Changing a minibinder for a fungal thioesterase

The target is a thioesterase/thiol ester dehydrase-isomerase from Basidiomycota, possibly a single domain of it: MSEERNGPKADELVASIEQLSSQIVASSPIYNFVLQNVQIEQASSGGVTALLPLTDRHSNSKAILHGSVTATLVDWIGGLVIAAASSSPLQAKRGVSLDIHISYIGAAKAGQDLRIEGRADKVGRSIAFIAVRLTAYDKGTNTNGRLVATATHNKFIA

The starting binder: HEVVEIDATDVDEAAERARSALASLRARHPSASTATVTVTRRVGDRVQTVLERRNQLSDDRIPNRIAAFIKAFLPDLDPADEIRVVIEVN

Here is the predicted structure of the unmutated complex.
């Protein structure tokens, strides 16, 4: 098993990112509604992975994942990716969004688990370039994932 | 079904006892059981839930990860603060 998965520094970073997420979620009613029971699964300087159990609160009128929820998740994870790339995650400047571009690819529904992967394509001096991928899984599984969306999220961090 | 309860006044003690308890529970419950870990902090008459996390016992990262979470969420305790960790396996 790799040290990134089970090493003490990996566990400490996941804990720091979970703590930061909890603070952000508590301060925003929109995030608080959308991100109930979200858990950070992995964190490294290269990115952050989270798991969100989907419920009816995330569904549109056709009982599939609402596109606005997808956009909220892309928005939310961007700051966490920047923090994970920082030497001091809880004090990192997480910046402001310049743009978000989302390709809506597949459906997801209540009762599934949604995995949100944010990757730091580059964290420069002034701009962070983040790629996001959302994949749906049957509850409690980690195989046969179906791609739900891909996105880019660029942030000004200077 | 099993419940482990830990009371401590030191963050490192709480973290290490939780790590050991989770390692032991993983050995005694090798199936796809889940463990709900709840950490509360008591300050005087107030009780604050600091962490509640559902975990698959098959995940070998849980003992170290929960210990790390306790340390991250409970820095700088006052001597009078009390920490309670409840681990419930279903």
């Amino acid at each position: 098993m790799s040290e990134e998965r089970n090493g003490p520094k990996a566990d400490e970073l996941v804990a720091s990112i979970e703590q930061l997420s909890s603070q952000i979620v508590a301060s925003s009613p929109i995030y608080n509604f959308v991100l109930q029971n979200v858990q950070i699964e992995q964190a490294s300087s290269g990115g952050v992975t989270a798991l969100l159990p989907l419920t009816d609160r995330h569904s549109n009128s056709k009982a599939i994942l609402h596109g606005s929820v997808t956009a909220t998740l892309v928005d939310w994870i961007g700051g966490l990716v920047i923090a994970a790339a920082s030497s001091s995650p809880l004090q990192a400047k997480r910046g402001v969004s310049l743009d978000i571009h989302i390709s809506y690819i597949g459906a997801a529904k209540a009762g599934q688990d949604l995995r949100i992967e944010g990757r730091a394509d580059k964290v420069g001096r002034s701009i962070a370039f983040i790629a996001v991928r959302l994949t749906a899984y049957d509850k409690g599984t980690n195989t046969n994932g179906r791609l739900v969306a891909t996105a880019t999220h660029n942030k000004f961090i200077a | 079904h099993e419940v482990v309860e830990i009371d401590a006044t030191d963050v490192d003690e709480a973290a290490e006892r939780a790590r050991s308890a989770l390692a032991s529970l993983r050995a005694r419950h090798p199936s796809a059981s889940t463990a709900t870990v709840t950490v509360t902090r008591r300050v005087g008459d107030r009780v604050q839930t600091v962490l509640e996390r559902r975990n698959q016992l098959s995940d070998d990262r849980i003992p170290n990860r929960i210990a790390a979470f306790i340390k991250a969420f409970l820095p700088d305790l006052d001597p009078a603060d009390e920490i309670r960790v409840v681990i419930e396996v279903n």

All structures and binding outcomes here come from a structure prediction model, not from measurement.

Round 1. What does F69I/F73M/P75S/D78G do to the starting binder? Prediction: the effect is positive, and this becomes the current lead. On the binder's second helix, Phe69 lay against target Val14, Ala15 and Glu18, whereas the smaller Ile69 touches only Ala15. Met73 keeps Phe73's contacts with target Glu18 and Gln19 and reaches Ser22. Loop positions 75 and 78 make no lasting contact, but binder Asp76 gains a hydrogen bond to target Gln23. Non-aromatic side chains may fit this target helix better, though no change is tested alone.

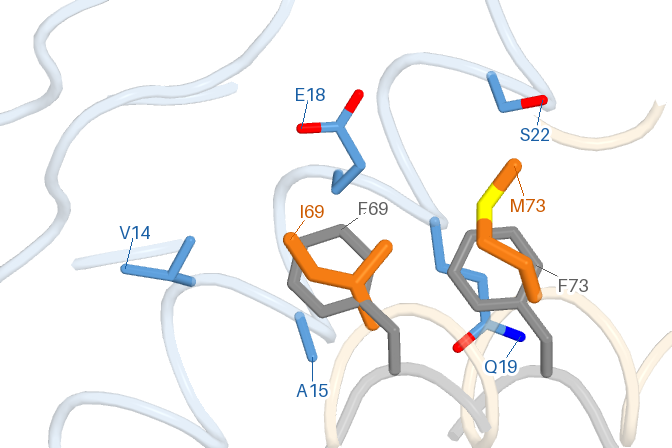
F73M and F69I near target Val14, Ala15, Glu18, Gln19 and Ser22, with old side chains gray, new ones orange and target residues blue. In every panel, a dashed line is a polar contact in that particular model; the text counts only contacts that most of the models share.

Round 2. How does R65Y/I69Y/D76L compare with the current lead? Prediction: it scores far below, with no reliable placement on the target. Binder Arg65, on the second helix, had formed a salt bridge with target Asp11, rested on Val14, and hydrogen bonded to Gln42 and the backbones of Arg5 and Glu41. Tyrosine lacks its charge, Tyr69 puts a ring back beside target Ala15, and Leu76 cannot hydrogen bond to Gln23 through its side chain. Any of these could contribute.

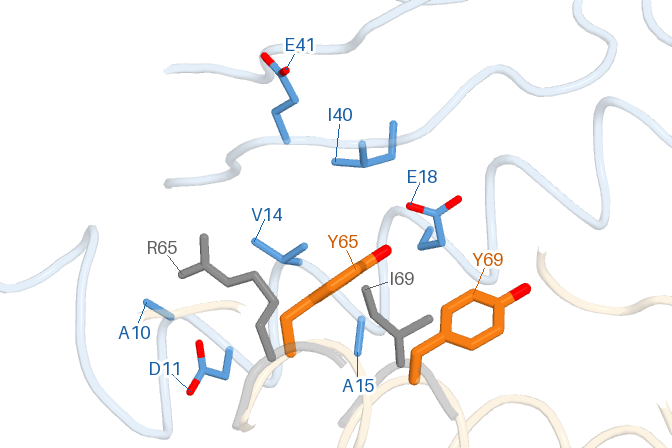
R65Y and I69Y overlaid on the earlier pose, near target Asp11, Val14, Ala15 and Glu18.

Round 3. What happens with N64A, on the second helix? Prediction: it diminishes binding. Binder Asn64 only grazes target Asp11, and so does alanine, so the contacts leave the decline unexplained.

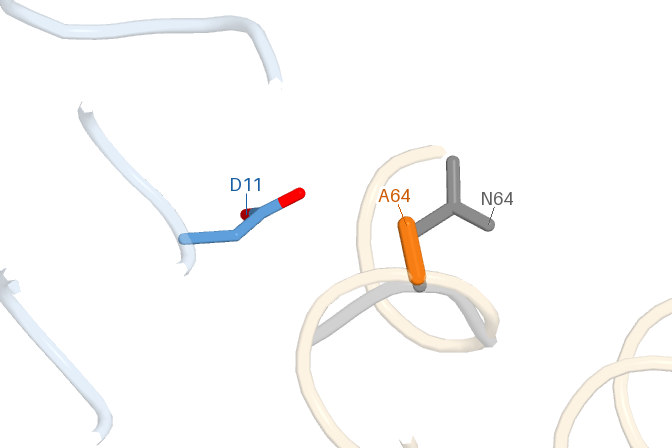
N64A beside target Asp11.

Round 4. What is the effect of R54F/R65Q? Prediction: strongly negative, and the model cannot settle on a complex. Binder Arg54, on the third strand, had made a backbone hydrogen bond to target Gln39 and a salt bridge with Asp113, despite the positive Lys139 nearby. Neither replacement is charged, so losing the pairings with target Asp113 and Asp11 is a plausible cause.

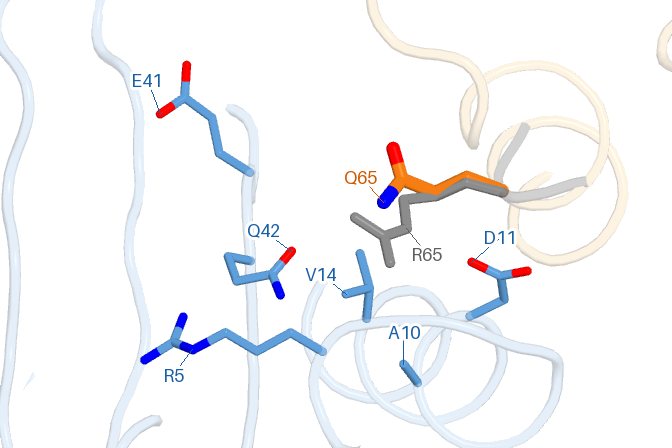
R65Q overlaid on the earlier pose, near target Arg5, Asp11, Val14, Glu41 and Gln42.

Round 5. How does R54Q/N64L/R65K/I69L fare? Prediction: it is far inferior by the score, with no dependable binding position. Binder Lys65 stays positive but offers fewer hydrogen bond donors than arginine, and Gln54 cannot form the salt bridge with target Asp113. Leucines also replace the side chains beside target Asp11 and Ala15, so lysine cannot be judged separately.

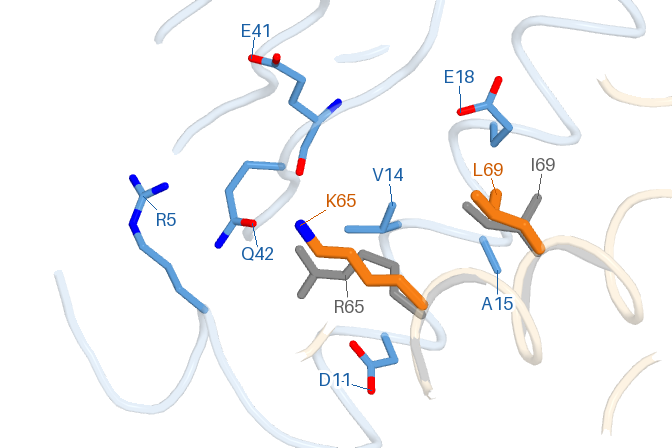
R65K and I69L overlaid on the earlier pose, near target Asp11, Val14, Ala15 and Glu41.

Round 6. What follows from N64R/I69V? Prediction: it scores below the current lead. Binder Arg64 turns a glancing contact with target Asp11 into a salt bridge, binder Arg61 gains a hydrogen bond to the backbone of target Arg5, and Val69 still meets Ala15. Valine may fill the space less well, or the added arginine may crowd its positive neighbors. An extra salt bridge does not guarantee a better design.

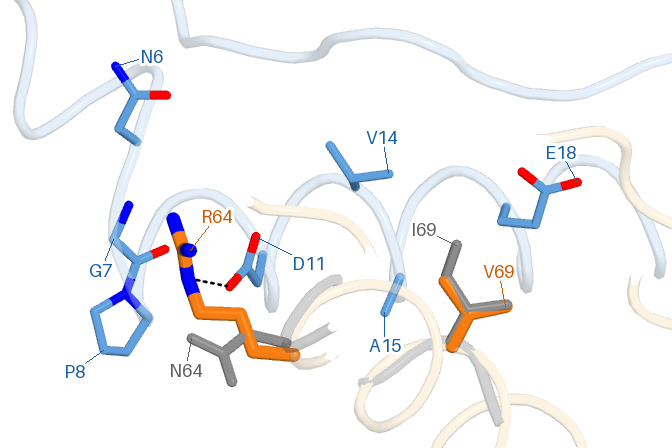
N64R and I69V near target Asp11, Val14, Ala15 and Glu18.

Round 7. What does I66M, on the second helix, do? Prediction: it boosts binding and is carried forward. Neither side chain stays in contact with the target, but binder Asp76 gains a hydrogen bond to target Gln19. The effect is probably indirect, perhaps through how the helix sits within the binder.

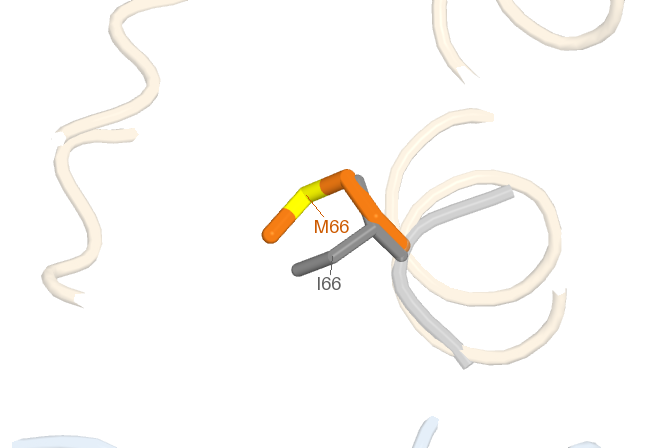
I66M, with no target residue close enough to draw.

Round 8. How does S20D/N64A/L77A compare? Prediction: it is superior by the score and becomes the current lead. Binder positions 20, on the first helix, and 77, in a loop, have no lasting target contact, while Ala64 brushes target Asp11 as asparagine did. The backbone of binder Ala72 gains a hydrogen bond to target Gln19, and Asp76 loses its bonds to Gln19 and Gln23. N64A was unfavorable alone, so its companions or the intervening I66M may account for the difference.

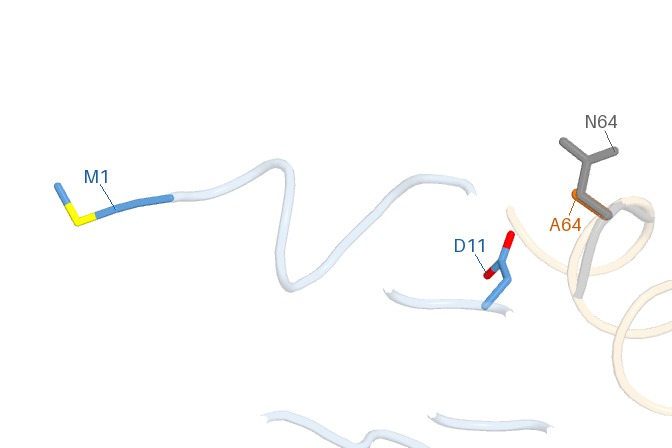
N64A near target Met1 and Asp11.

Round 9. What comes of T34I/I62A? Prediction: the effect is positive, and both changes are kept. On the binder's second strand, Ile34 just reaches target Gly140, where threonine had no lasting contact. Position 62, on the second helix, stays off the target.

The interface shifts elsewhere. Binder Arg61 gains a salt bridge with target Asp11, Arg65 packs against that aspartate, and Ile69 reaches Glu18. Binder Arg53 and Arg65 lose their hydrogen bonds to the backbones of target Ile40 and Glu41, respectively, and Ala68 eases away from Asp11. The helix may be seated better, though neither change can be credited individually.

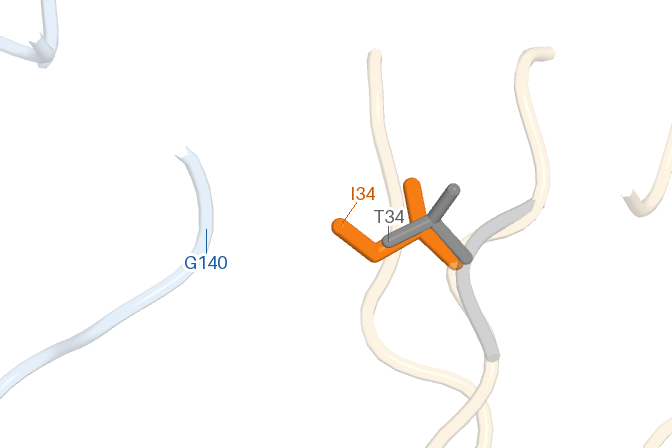
T34I beside target Gly140.

Round 10. What does R65Y do by itself? Prediction: it greatly diminishes binding. Binder Tyr65 lies against target Asp11 and Val14 as arginine did, but Arg61 loses its salt bridge with Asp11. Binder Arg53 trades packing against target Gln39 for a hydrogen bond to the Ile40 backbone, while Ala68 and Met73 gain contact with Asp11 and Gln19, respectively. A bulky, neutral ring seems poorly suited to this acidic spot even when the packing survives.

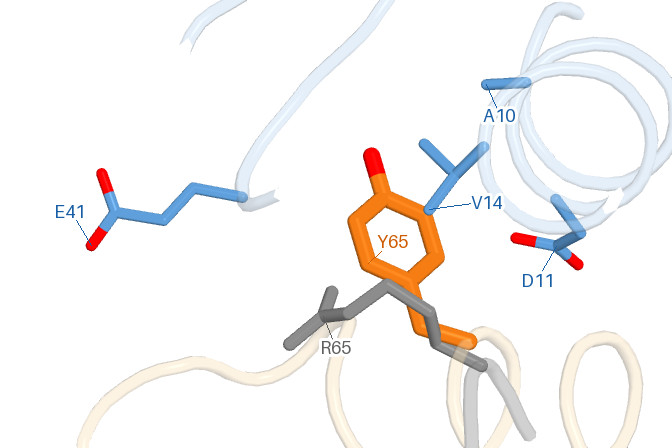
R65Y near target Ala10, Asp11, Val14 and Glu41.

Round 11. How does R54D/A68G perform? Prediction: it scores far below the current lead, and no convincing complex forms. Binder Asp54 would put a negative charge near target Asp113, arginine's former partner. Ala68 had lightly touched target Asp11, Glu12 and Ala15, and glycine removes its methyl group and tends to loosen helices. Either change could be responsible.

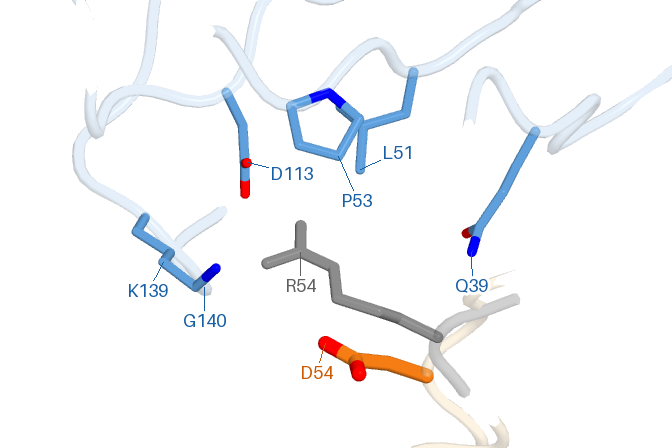
R54D near target Gln39, Asp113 and Lys139.

Round 12. What is the effect of I34M/R54Q/I69P? Prediction: strongly negative, leaving the binder's placement uncertain. Binder Pro69 probably disrupts the helix where isoleucine met target Val14, Ala15 and Glu18. Gln54 gives up the charge that paired with target Asp113, and Met34 alters a marginal contact with Gly140. Their shares cannot be separated.

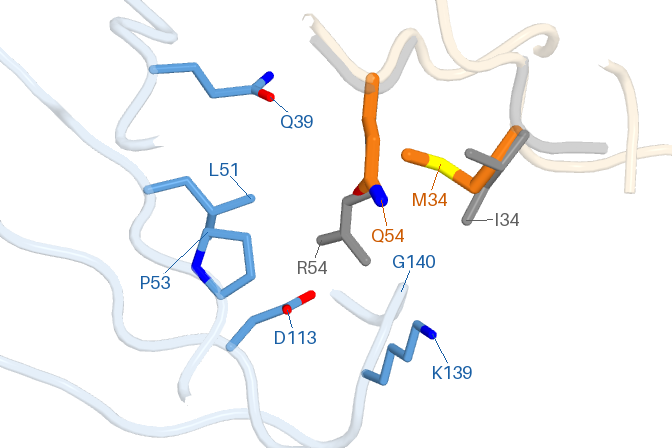
R54Q and I34M overlaid on the earlier pose, near target Gln39, Asp113, Lys139 and Gly140.

Round 13. What happens with D12A, on the first helix? Prediction: it scores about level with the current lead and is not adopted. Neither aspartate nor alanine at this binder position holds a target contact, which fits the neutral result.

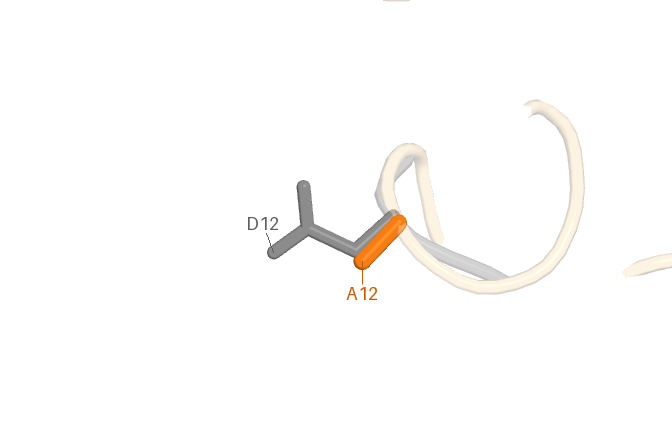
D12A, with no target residue within drawing range.

Round 14. What does V43T, on the second strand, do? Prediction: it boosts binding and gives a new current lead. Threonine adds a hydroxyl to a side chain of similar shape, and neither residue engages the target. Binder Arg53 regains its hydrogen bond to the backbone of target Ile40, and Met73 packs against Gln19, while Asp76 loses contact with Gln19 and a hydrogen bond it had recovered to Gln23. Both gains also appeared with R65Y, so they do not fully explain the result.

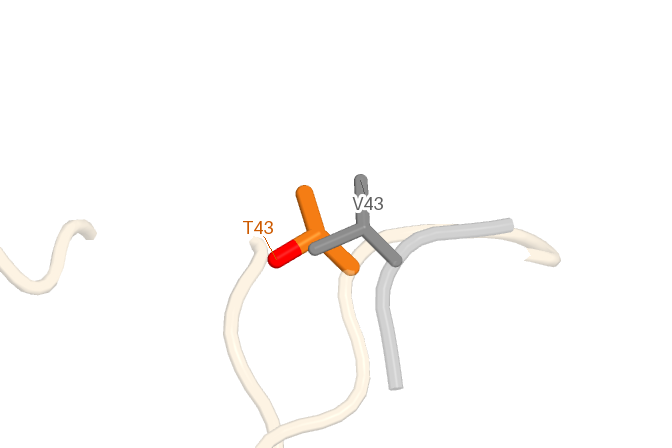
V43T, with no target residue near enough to show.

Round 15. How does R65L compare? Prediction: it is inferior by the score. Binder Leu65 preserves the packing against target Asp11 and Val14 but loses the salt bridge that Arg65 makes with Asp11 in the current lead. Binder Ala68 gains contact with Asp11, and Arg61 leaves target Gly7. As with tyrosine, packing without positive charge appears insufficient.

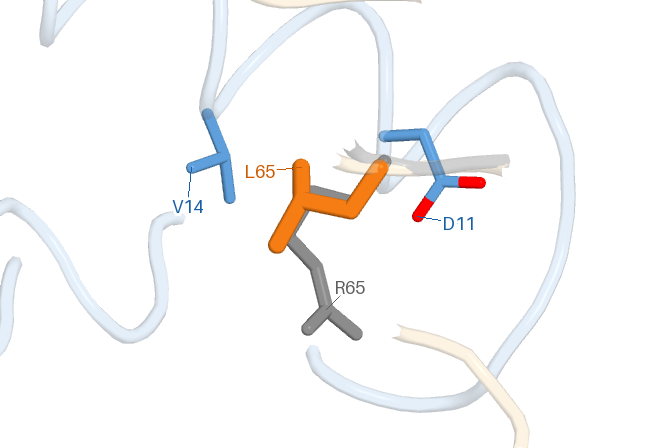
R65L beside target Asp11 and Val14.

The best design is that of round 14, carrying S20D/T34I/V43T/I62A/N64A/I66M/F69I/F73M/P75S/L77A/D78G. It scores far above the start, and its interface is predicted with confidence.

Its sequence: HEVVEIDATDVDEAAERARDALASLRARHPSASIATVTVTRRTGDRVQTVLERRNQLSDDRAPARMAAIIKAMLSDAGPADEIRVVIEVN

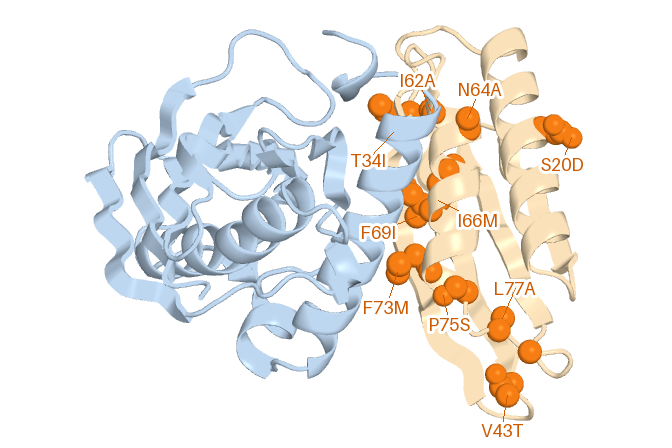
The whole final complex, with the target pale blue, the binder pale orange and side chains that differ from the start as orange spheres.

Against this target, the predictions favor arginines facing acidic residues. Binder Arg61 and Arg65 pair with target Asp11, with Arg65 also covering Val14. Binder Arg53 pairs with target Glu18 and Arg54 with Asp113, and they also hydrogen bond to the target strand at Ile40 and Gln39. The evidence is clearest for Arg65, since Arg54 was never changed alone and Arg53 and Arg61 were never changed.

Along target Ala15, Glu18, Gln19 and Ser22, the favored design presents non-aromatic, hydrophobic side chains: Ile69, Ala72 and Met73. Changes away from the interface, such as I66M and V43T, can help too. The predictions argue against neutral residues at binder position 65 and, less directly, against removing or reversing the charge at 54 or putting glycine or proline in the contact helix.